The target is a coiled coil domain-containing protein from Cyanophyceae, possibly a single domain of a longer chain. Its site is a helical surface where aromatic and aliphatic side chains lie among polar and charged ones.

Target sequence: MMSTQTSMTSQIKQKSVEQKQAYEAKVKAQFEQLNAQIDELKAKAKQAKAEAAVKYESALEELYARRDATQLKLEELQQAGEDAWMELQSGFEKAWNELAQSFDNALKKLQ

Starting nanobody: EVQLVESGGGLVQAGGSLRLSCVASGITSIFNFKAWYRQPPGNERDWVATIAFKSKYEADSVKGRFTVSRDNAKNTLYLQMNSLEPEDTATYYCWDFFSMIWGQGTLVTVSS

Backbone model:
């Protein structure tokens, strides 16, 4: 009886760990992929003539700031314990959504 | 590879409703954030709504009128659009954050 309750509790904890690990792996991969796209935009802006680069500077600065803020939120989530990480998901997802919008804005200006 | 196909657009009177669908095929995940964007004629595309793992977000201009949702078993993203206004006229695109792929779009025309 007591070992059955302990086994059920252990299975619940293991599932929570697996959920956190799966979530972290997917969002980290998506963030790395977006970072690669941001690096490509930076390279294009650097290769543009000075007048064109100044035109896009504000959008790129905002994009970098949101990338950095999103990185901090991801680090907070990764360092959170099993009991706290779910509460941090919404803050990370909000930061990510804002980063994605800033990325789209920067893309449009470099067209 | 990943493909996104939007459907459900059409001509509708102001005040009406439409439900858009976006079927994803290829490699997808329940953790992939997905979004709806729209491009009004002659204008830049705008963000409409995002569905993440735990959260949903809608642009202020559509909040209370549009609802994003998904059916993971069918790999389908939905946009329920109610109380449509002529300014909602646009081509609506589905976006997958992981693959960075856009769909081809579905046209919504709202007549007065």
């Amino acid at each position: 009886m007591m070992s059955t309750q302990t086994s059920m509790t252990s299975q619940i904890k293991q599932k929570s760990v697996e959920q956190k690990q799966a979530y972290e792996a997917k969002v980290k991969a998506q963030f790395e992929q977006l970072n690669a796209q941001i690096d490509e935009l930076k390279a294009k802006a650097k290769q543009a003539k000075a007048e064109a680069a100044v035109k896009y500077e504000s959008a790129l600065e905002e994009l970098y700031a949101r990338r950095d803020a999103t990185q901090l939120k991801l680090e907070e989530l990764q360092q959170a314990g099993e009991d706290a990480w779910m509460e941090l998901q919404s803050g990370f997802e909000k930061a990510w959504n804002e980063l994605a919008q800033s990325f789209d804005n920067a893309l449009k200006k470099l067209q | 590879e990943v493909q996104l196909v939007e459907s459900g657009g059409g001509l509708v009177q102001a005040g009406g409703s439409l439900r858009l669908s976006c079927v994803a095929s290829g490699i997808t995940s329940i953790f992939n954030f997905k979004a709806w964007y729209r491009q009004p004629p002659g204008n830049e595309r705008d963000w409409v709504a995002t569905i993440a793992f735990k959260s949903k977000y809608e642009a202020d201009s559509v909040k209370g009128r549009f609802t994003v949702s998904r059916d993971n078993a069918k790999n389908t993203l939905y946009l329920q659009m109610n109380s449509l206004e002529p300014e909602d006229t646009a081509t609506y695109y589905c976006w997958d954050f992981f693959s960075m792929i856009w769909g081809q779009g579905t046209l919504v025309t709202v007549s007065s």

Numbering runs sequentially along each chain, with no antibody scheme. The structures and binding effects are model predictions, and experiments could show otherwise. Each design edits the parent, the best binder so far. Edited residues are always the binder's, and the residues they contact are the target's.

## Design 1

Lys54Glu/Phe97Ala alters a CDR2 lysine that rests on target Gln89 and hydrogen-bonds to Glu93 through its backbone, and a CDR3 ring lying against Trp96 and Ala100. Computed binding goes down sharply, and no reliable pose emerges. Added negative charge near Glu93 and lost hydrophobic packing are both plausible causes.

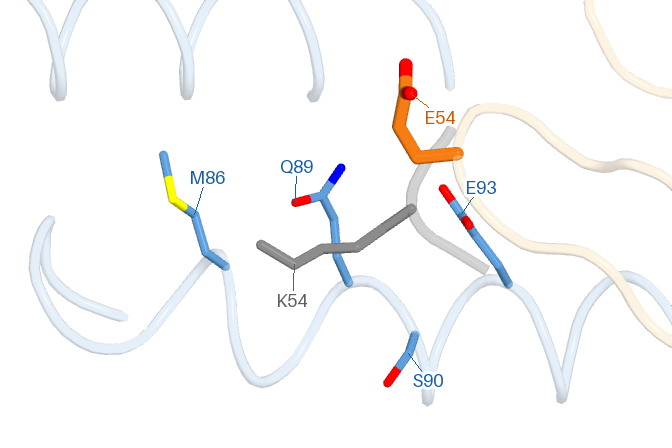
Lys54Glu near target Gln89, Ser90 and Glu93, with the old side chain gray, the new one orange and the target blue. In every panel, a dashed line is a polar contact in that particular model; the text goes by what most predictions agree on, which may be fewer bonds.

## Design 2

In Asn32Leu/Phe98Leu, both original residues meet target Gln30, the asparagine by a hydrogen bond and the ring by packing. The pair is predicted to be neutral, so the parent stays. Leu32 reaches Lys26 and Val27, while Leu98 still touches Gln30. Binder Phe31 loses its backbone bond to Gln30 and binder Phe53 gains one to Glu93, so gains and losses may cancel.

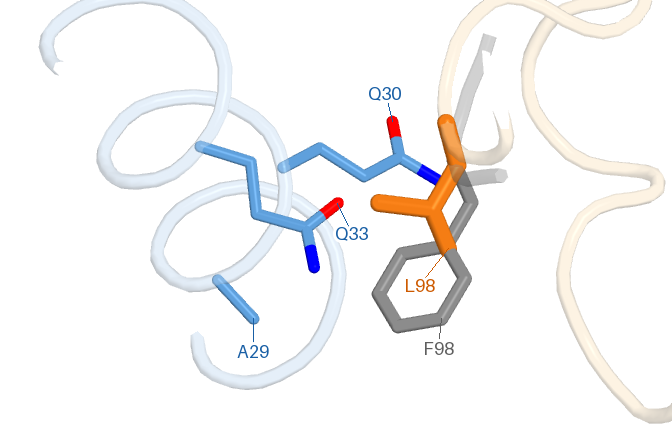
Phe98Leu beside target Ala29, Gln30 and Gln33.

## Design 3

Ser29Tyr/Met100Tyr replaces a CDR1 serine grazing target Lys26 and a CDR3 methionine resting on Phe103. This is predicted to impair binding. Tyr29 only brushes Gln30, whereas Tyr100 spreads across Leu34, Gln37 and Phe103. That wider contact may not repay the loss of binder Phe31's backbone bond to Gln30.

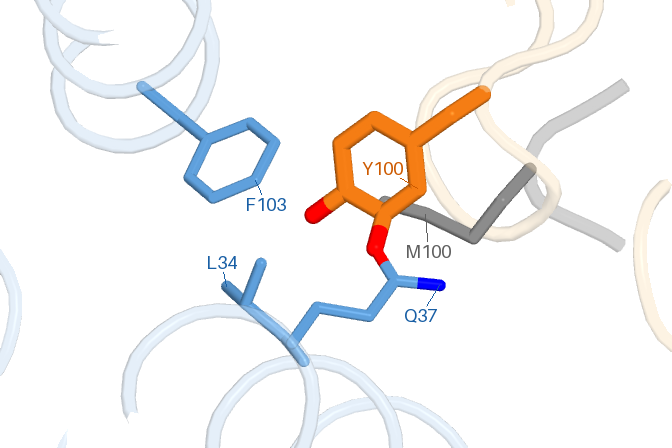
Met100Tyr with target Leu34, Gln37 and Phe103.

## Design 4

Phe31Leu/Ala52Asn changes a CDR1 ring that lies on target Lys26, its backbone bonded to Gln30, and a CDR2 alanine tucked against Glu93. The edits are predicted to be strongly deleterious, leaving the binder's placement uncertain. Asparagine may crowd a space that suits a methyl group.

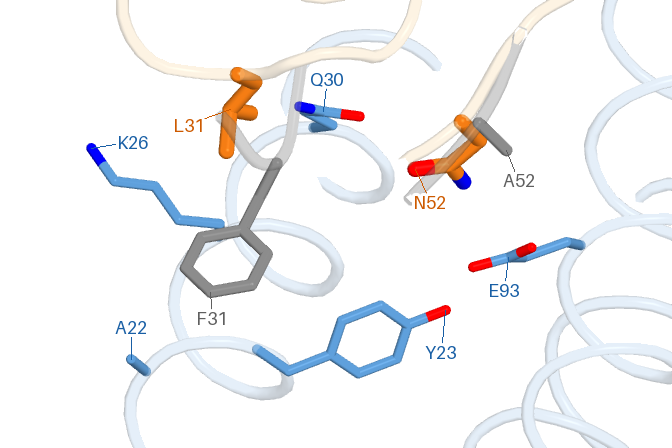
Phe31Leu/Ala52Asn overlaid on the parent's pose, near target Tyr23, Lys26, Gln30 and Glu93.

## Design 5

Thr50Arg/Phe53Arg edits CDR2, where the threonine packs against and hydrogen-bonds to target Asn97 and the ring meets Tyr23. Computed binding falls steeply, with no dependable complex. Burying a charge against Asn97 could be costly, though either arginine might be responsible.

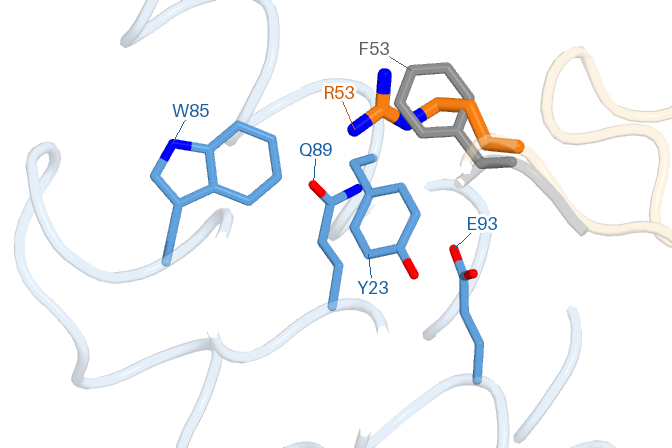
Phe53Arg overlaid on the parent's pose, among target Tyr23, Trp85, Gln89 and Glu93.

## Design 6

Phe31Leu/Lys54Glu combines edits at the contacts with target Lys26 and Gln30 and with Gln89 and Glu93. The prediction is again strongly deleterious, and the pose is unresolved. Sharing Lys54Glu with design 1 strengthens the suspicion of repulsion from Glu93 without proving it.

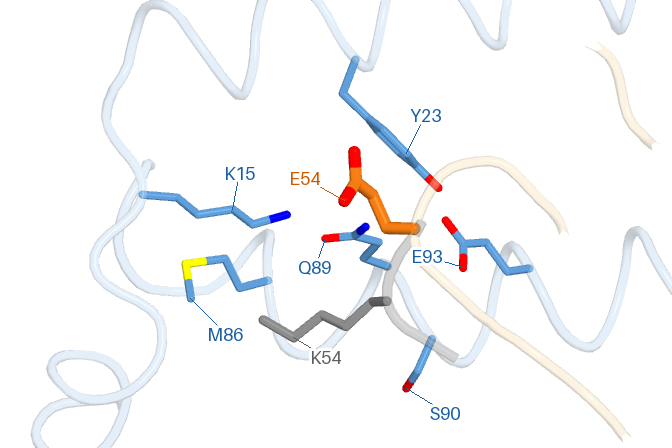
Lys54Glu with target Tyr23, Gln89, Ser90 and Glu93.

## Design 7

Phe31Met/Ala52Asn puts a flexible chain in place of the ring on target Lys26, and again enlarges the alanine against Glu93. Computed binding drops far below the parent's, without a trustworthy pose. Methionine does not rescue the combination, which fits Asn52 being the difficulty.

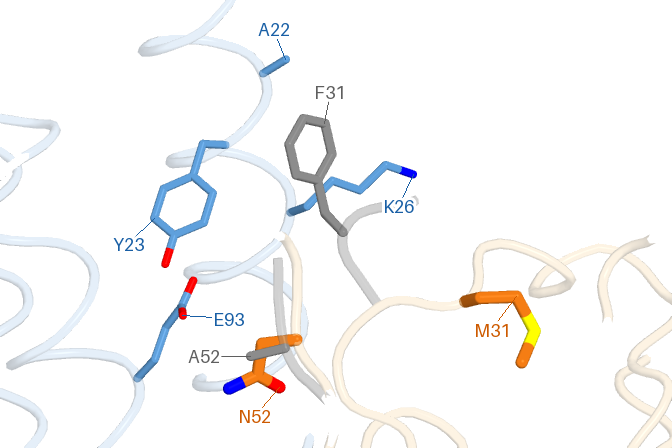
Phe31Met/Ala52Asn overlaid on the parent's pose, near target Tyr23, Lys26 and Glu93.

## Design 8

Lys54Leu/Tyr57Leu replaces the lysine at target Gln89 and Glu93, and a CDR2 tyrosine that covers Glu93, Lys94 and Asn97 while hydrogen-bonding to the backbone of Ser90 and Lys94. Computed binding goes down. Leu54 keeps Gln89 and Leu57 keeps Lys94 and Asn97, but the hydrogen bonds at both positions vanish, as do CDR1's bonds to Gln30. Packing alone seems a poor substitute.

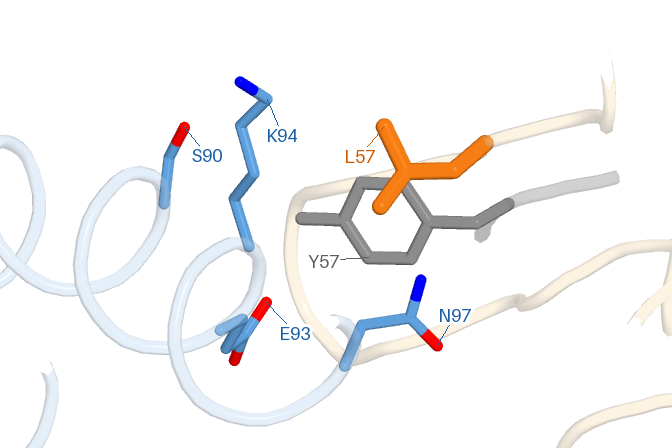
Tyr57Leu beside target Ser90, Glu93, Lys94 and Asn97.

## Design 9

Ser55Arg/Phe98Tyr removes a CDR2 serine that bonds to target Glu93 through both side chain and backbone, and adds a hydroxyl to the ring on Gln30. The pair is predicted to impair binding severely, and no clear pose is found. Arginine complements glutamate in charge but may be too long to reproduce serine's close bonds.

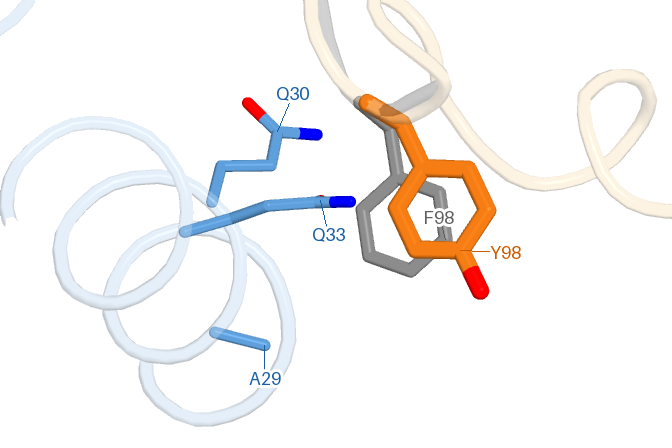
Phe98Tyr overlaid on the parent's pose, beside target Ala29, Gln30 and Gln33.

## Design 10

Phe53Asp/Phe98Pro replaces the rings on target Tyr23 and Gln30. This is predicted to improve binding, and the design becomes the parent. Asp53 stays on Tyr23 and gains a backbone bond to Glu93, despite their like charges. Pro98 nestles against Gln30, Gln33, Leu34 and Trp96, although CDR1 loses its bonds to Gln30. Proline's compact ring may seat CDR3 more snugly, but neither edit is tested alone.

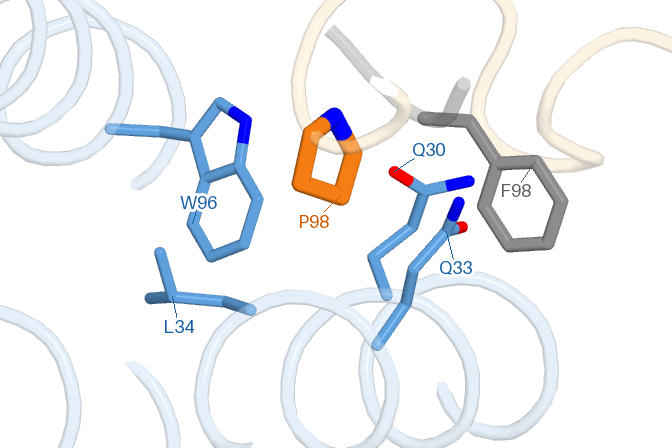
Phe98Pro with target Gln30, Gln33, Leu34 and Trp96, the old binder overlaid on the new pose.

## Design 11

Ala52Lys/Asp53Ala changes the alanine against target Glu93 and the aspartate touching Tyr23 and Glu93. Computed binding goes down greatly, and the placement becomes unreliable. Even a complementary charge brings no evident help at position 52, consistent with limited room there.

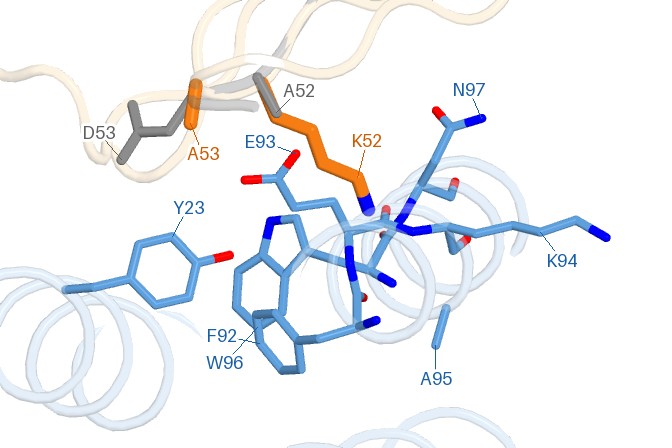
Ala52Lys/Asp53Ala overlaid on the parent's pose, near target Tyr23, Glu93, Trp96 and Asn97.

## Design 12

Phe33Trp/Pro98Phe enlarges a CDR1 ring on target Trp96 and reverts the proline lying against Gln30, Gln33, Leu34 and Trp96. Computed binding is essentially unchanged, and the parent is kept. Trp33 extends to Tyr23, Val27, Phe92 and Glu93, while Phe98 touches only Gln30 and binder Tyr57 slips off Asn97. CDR1's gain may offset these losses.

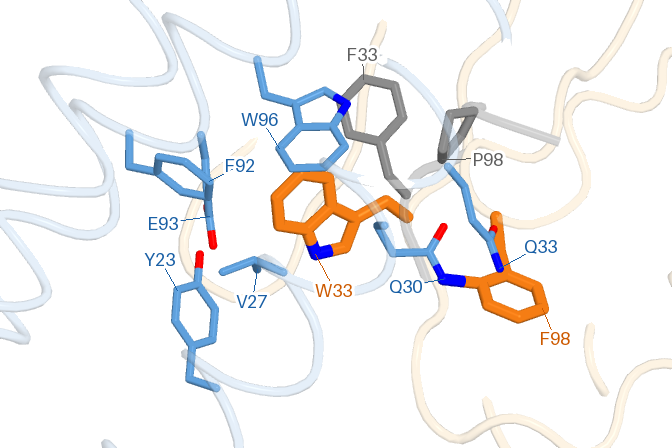
Phe33Trp/Pro98Phe with target Tyr23, Val27, Gln30, Phe92 and Trp96.

## Design 13

Thr50Asp/Pro98Ala exchanges the hydroxyl bonded to target Asn97 for a carboxylate and trims the proline beside Leu34 and Trp96. The result is predicted to be highly deleterious, with no settled pose. A buried charge and reduced CDR3 packing could each contribute.

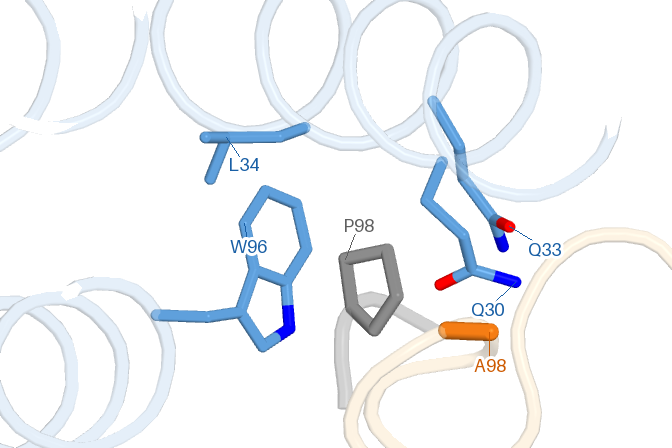
Pro98Ala overlaid on the parent's pose, near target Gln30, Gln33, Leu34 and Trp96.

## Design 14

Ala52Asn/Tyr57Leu revisits the alanine on target Glu93 and the tyrosine along Glu93, Lys94 and Asn97. Computed binding falls heavily, leaving no credible pose. Leu57 allowed a defined complex in design 8, so suspicion again falls mainly on Asn52.

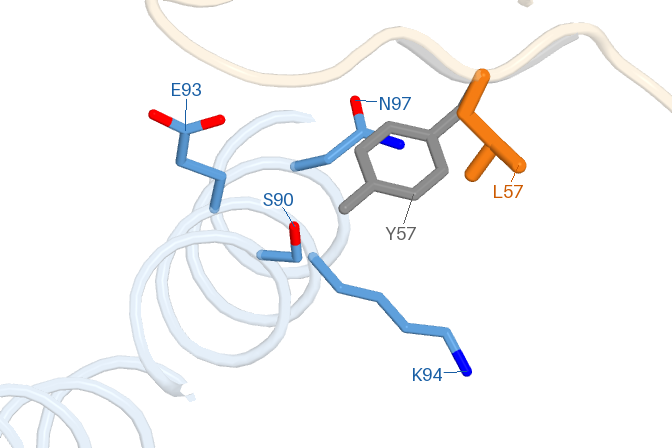
Tyr57Leu overlaid on the parent's pose, beside target Ser90, Glu93, Lys94 and Asn97.

## Design 15

Phe31Leu/Asp53Leu replaces a ring now touching target Tyr23, Val27 and Gln30, and the aspartate at Tyr23 and Glu93. The prediction is neutral, so neither edit is adopted. Leu31 keeps only Gln30, while Leu53 meets Tyr23 and Lys26, shedding both the backbone bond and the charge conflict with Glu93. Leu31 is tolerated here, suggesting that its partners drove the losses in designs 4 and 6.

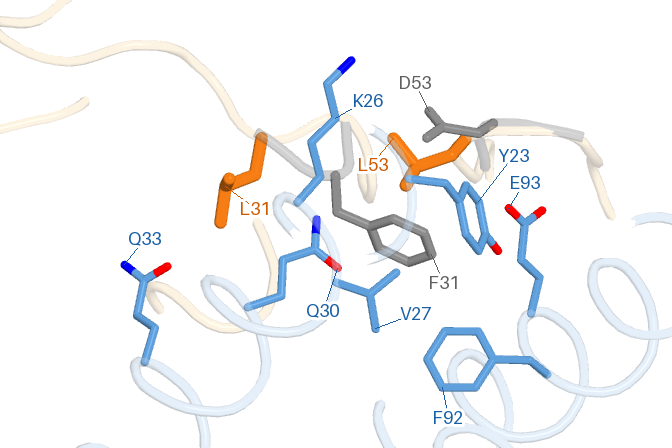
Phe31Leu/Asp53Leu with target Tyr23, Lys26, Val27, Gln30 and Glu93.

## Design 16

Asp53Gly/Pro98Tyr removes the side chain on target Tyr23 and enlarges the one beside Gln30, Leu34 and Trp96. The edits are predicted to impair binding greatly, and the pose is uncertain. Glycine may loosen CDR2, or Tyr98, also present in design 9, may leave its hydroxyl poorly placed.

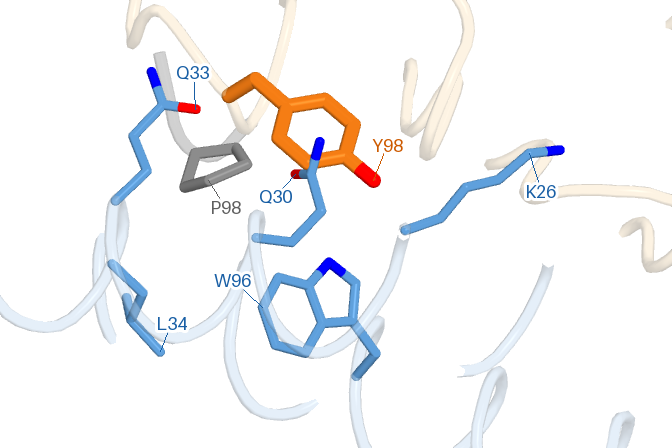
Pro98Tyr overlaid on the parent's pose, near target Gln30, Gln33, Leu34 and Trp96.

## Design 17

Ile30His/Thr50Ser changes a CDR1 isoleucine skimming target Lys26 and Gln30, and takes a methyl from the threonine bonded to Asn97. Computed binding goes up substantially, making this the parent. His30 only grazes Lys26, and Ser50 keeps the Asn97 bond. Elsewhere on the binder, Phe31 regains its backbone bond to Gln30, Pro98 forms one to Gln37, and Ser55 packs against Glu93, while Met100 leaves Gln37. The edited residues' own contacts do not explain the gain, which may come from the loops settling differently.

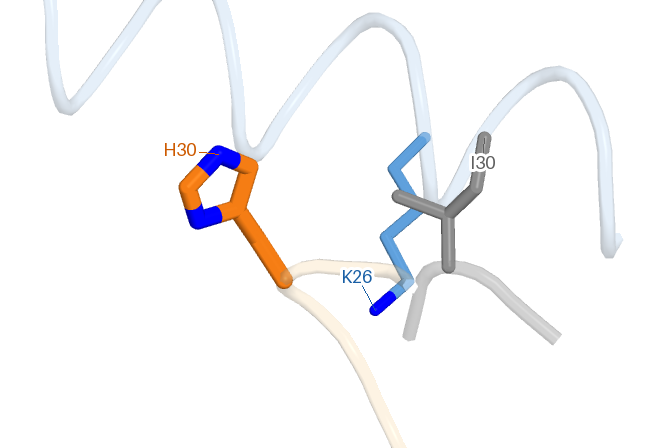
Ile30His near target Lys26, the old binder overlaid on the new pose.

## Design 18

Ser55Asp/Tyr57Val alters the serine bonded to target Glu93 and the tyrosine covering Glu93, Lys94 and Asn97. The pair is predicted to be strongly deleterious. Asp55 merely brushes Gln101, and Val57 makes no lasting contact. The Ser50 bond to target Asn97, Asp53 packing on Tyr23 and the Pro98 bond to Gln37 also disappear. Repulsion from Glu93 and loss of the ring probably displace CDR2.

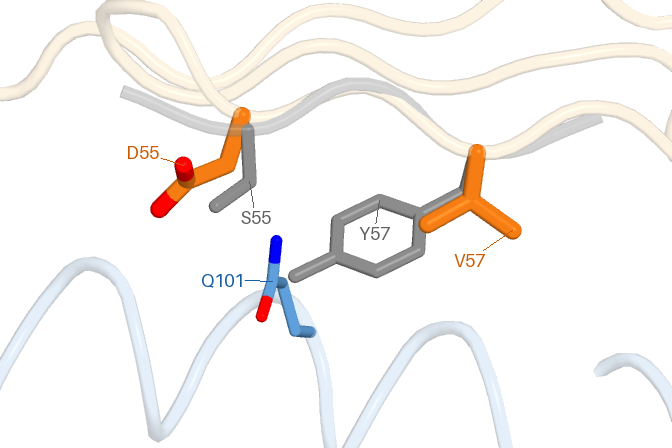
Ser55Asp/Tyr57Val with target Gln101, the old binder overlaid on the new pose.

## Design 19

Ser50Tyr/Asp53Ser enlarges the serine bonded to target Asn97 and neutralizes the aspartate at Tyr23 and Glu93. Computed binding holds about level, and the parent stays. Tyr50 lies along Glu93, Lys94 and Asn97 and bonds to the Lys94 backbone, so bulk can fit here. Ser53 keeps the aspartate's contacts without the like charge, and binder Glu44 gains a salt bridge to Lys108. Binder Phe31's lost contacts with Lys26 and Gln30 may cancel these gains.

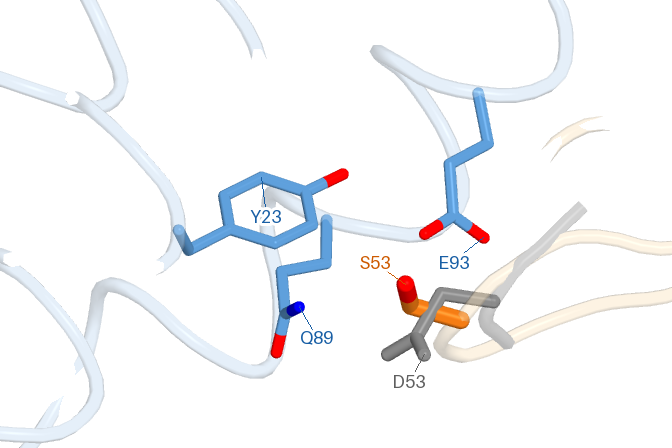
Asp53Ser beside target Tyr23, Gln89 and Glu93.

## What the target favors

Design 17 is the best overall, carrying Ile30His/Thr50Ser/Phe53Asp/Phe98Pro. Its modelled interface is confident, and its computed binding is far above that of the starting nanobody.

Final sequence: EVQLVESGGGLVQAGGSLRLSCVASGITSHFNFKAWYRQPPGNERDWVASIADKSKYEADSVKGRFTVSRDNAKNTLYLQMNSLEPEDTATYYCWDFPSMIWGQGTLVTVSS

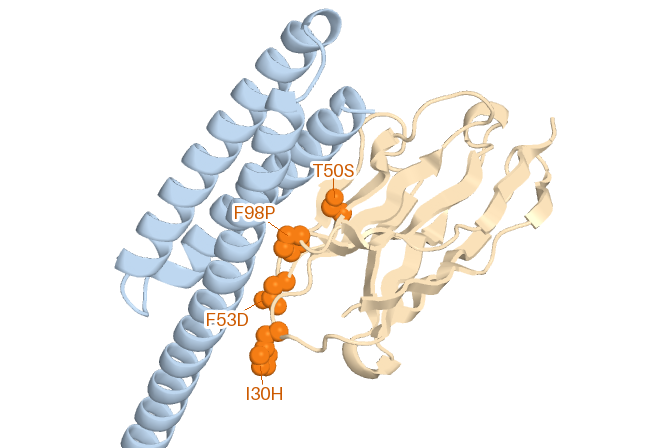
The final complex, with the target pale blue, the binder pale orange and side chains that differ from the start as orange spheres.

The predictions favor hydrophobic packing around target Trp96, supplied by binder Phe31, Phe33, Phe97 and a compact Pro98, with Met100 on target Phe103. Along target Glu93 to Asn97, they favor a small Ala52, hydrogen bonds from Lys54 and Ser55, Tyr57's ring and hydroxyl, and an uncharged hydroxyl-bearing residue at 50. Binder positions 31 and 53 allow some variety. The framework's Arg45 contacts target Asp104 and Lys108, though no edit probes it.

Because the edits come in pairs, the cautions are inferences. The predictions disfavor charge at binder position 50, larger residues at 52, acids at 54 or 55, arginine at 55, aliphatic replacements for Tyr57, and tyrosine at 98.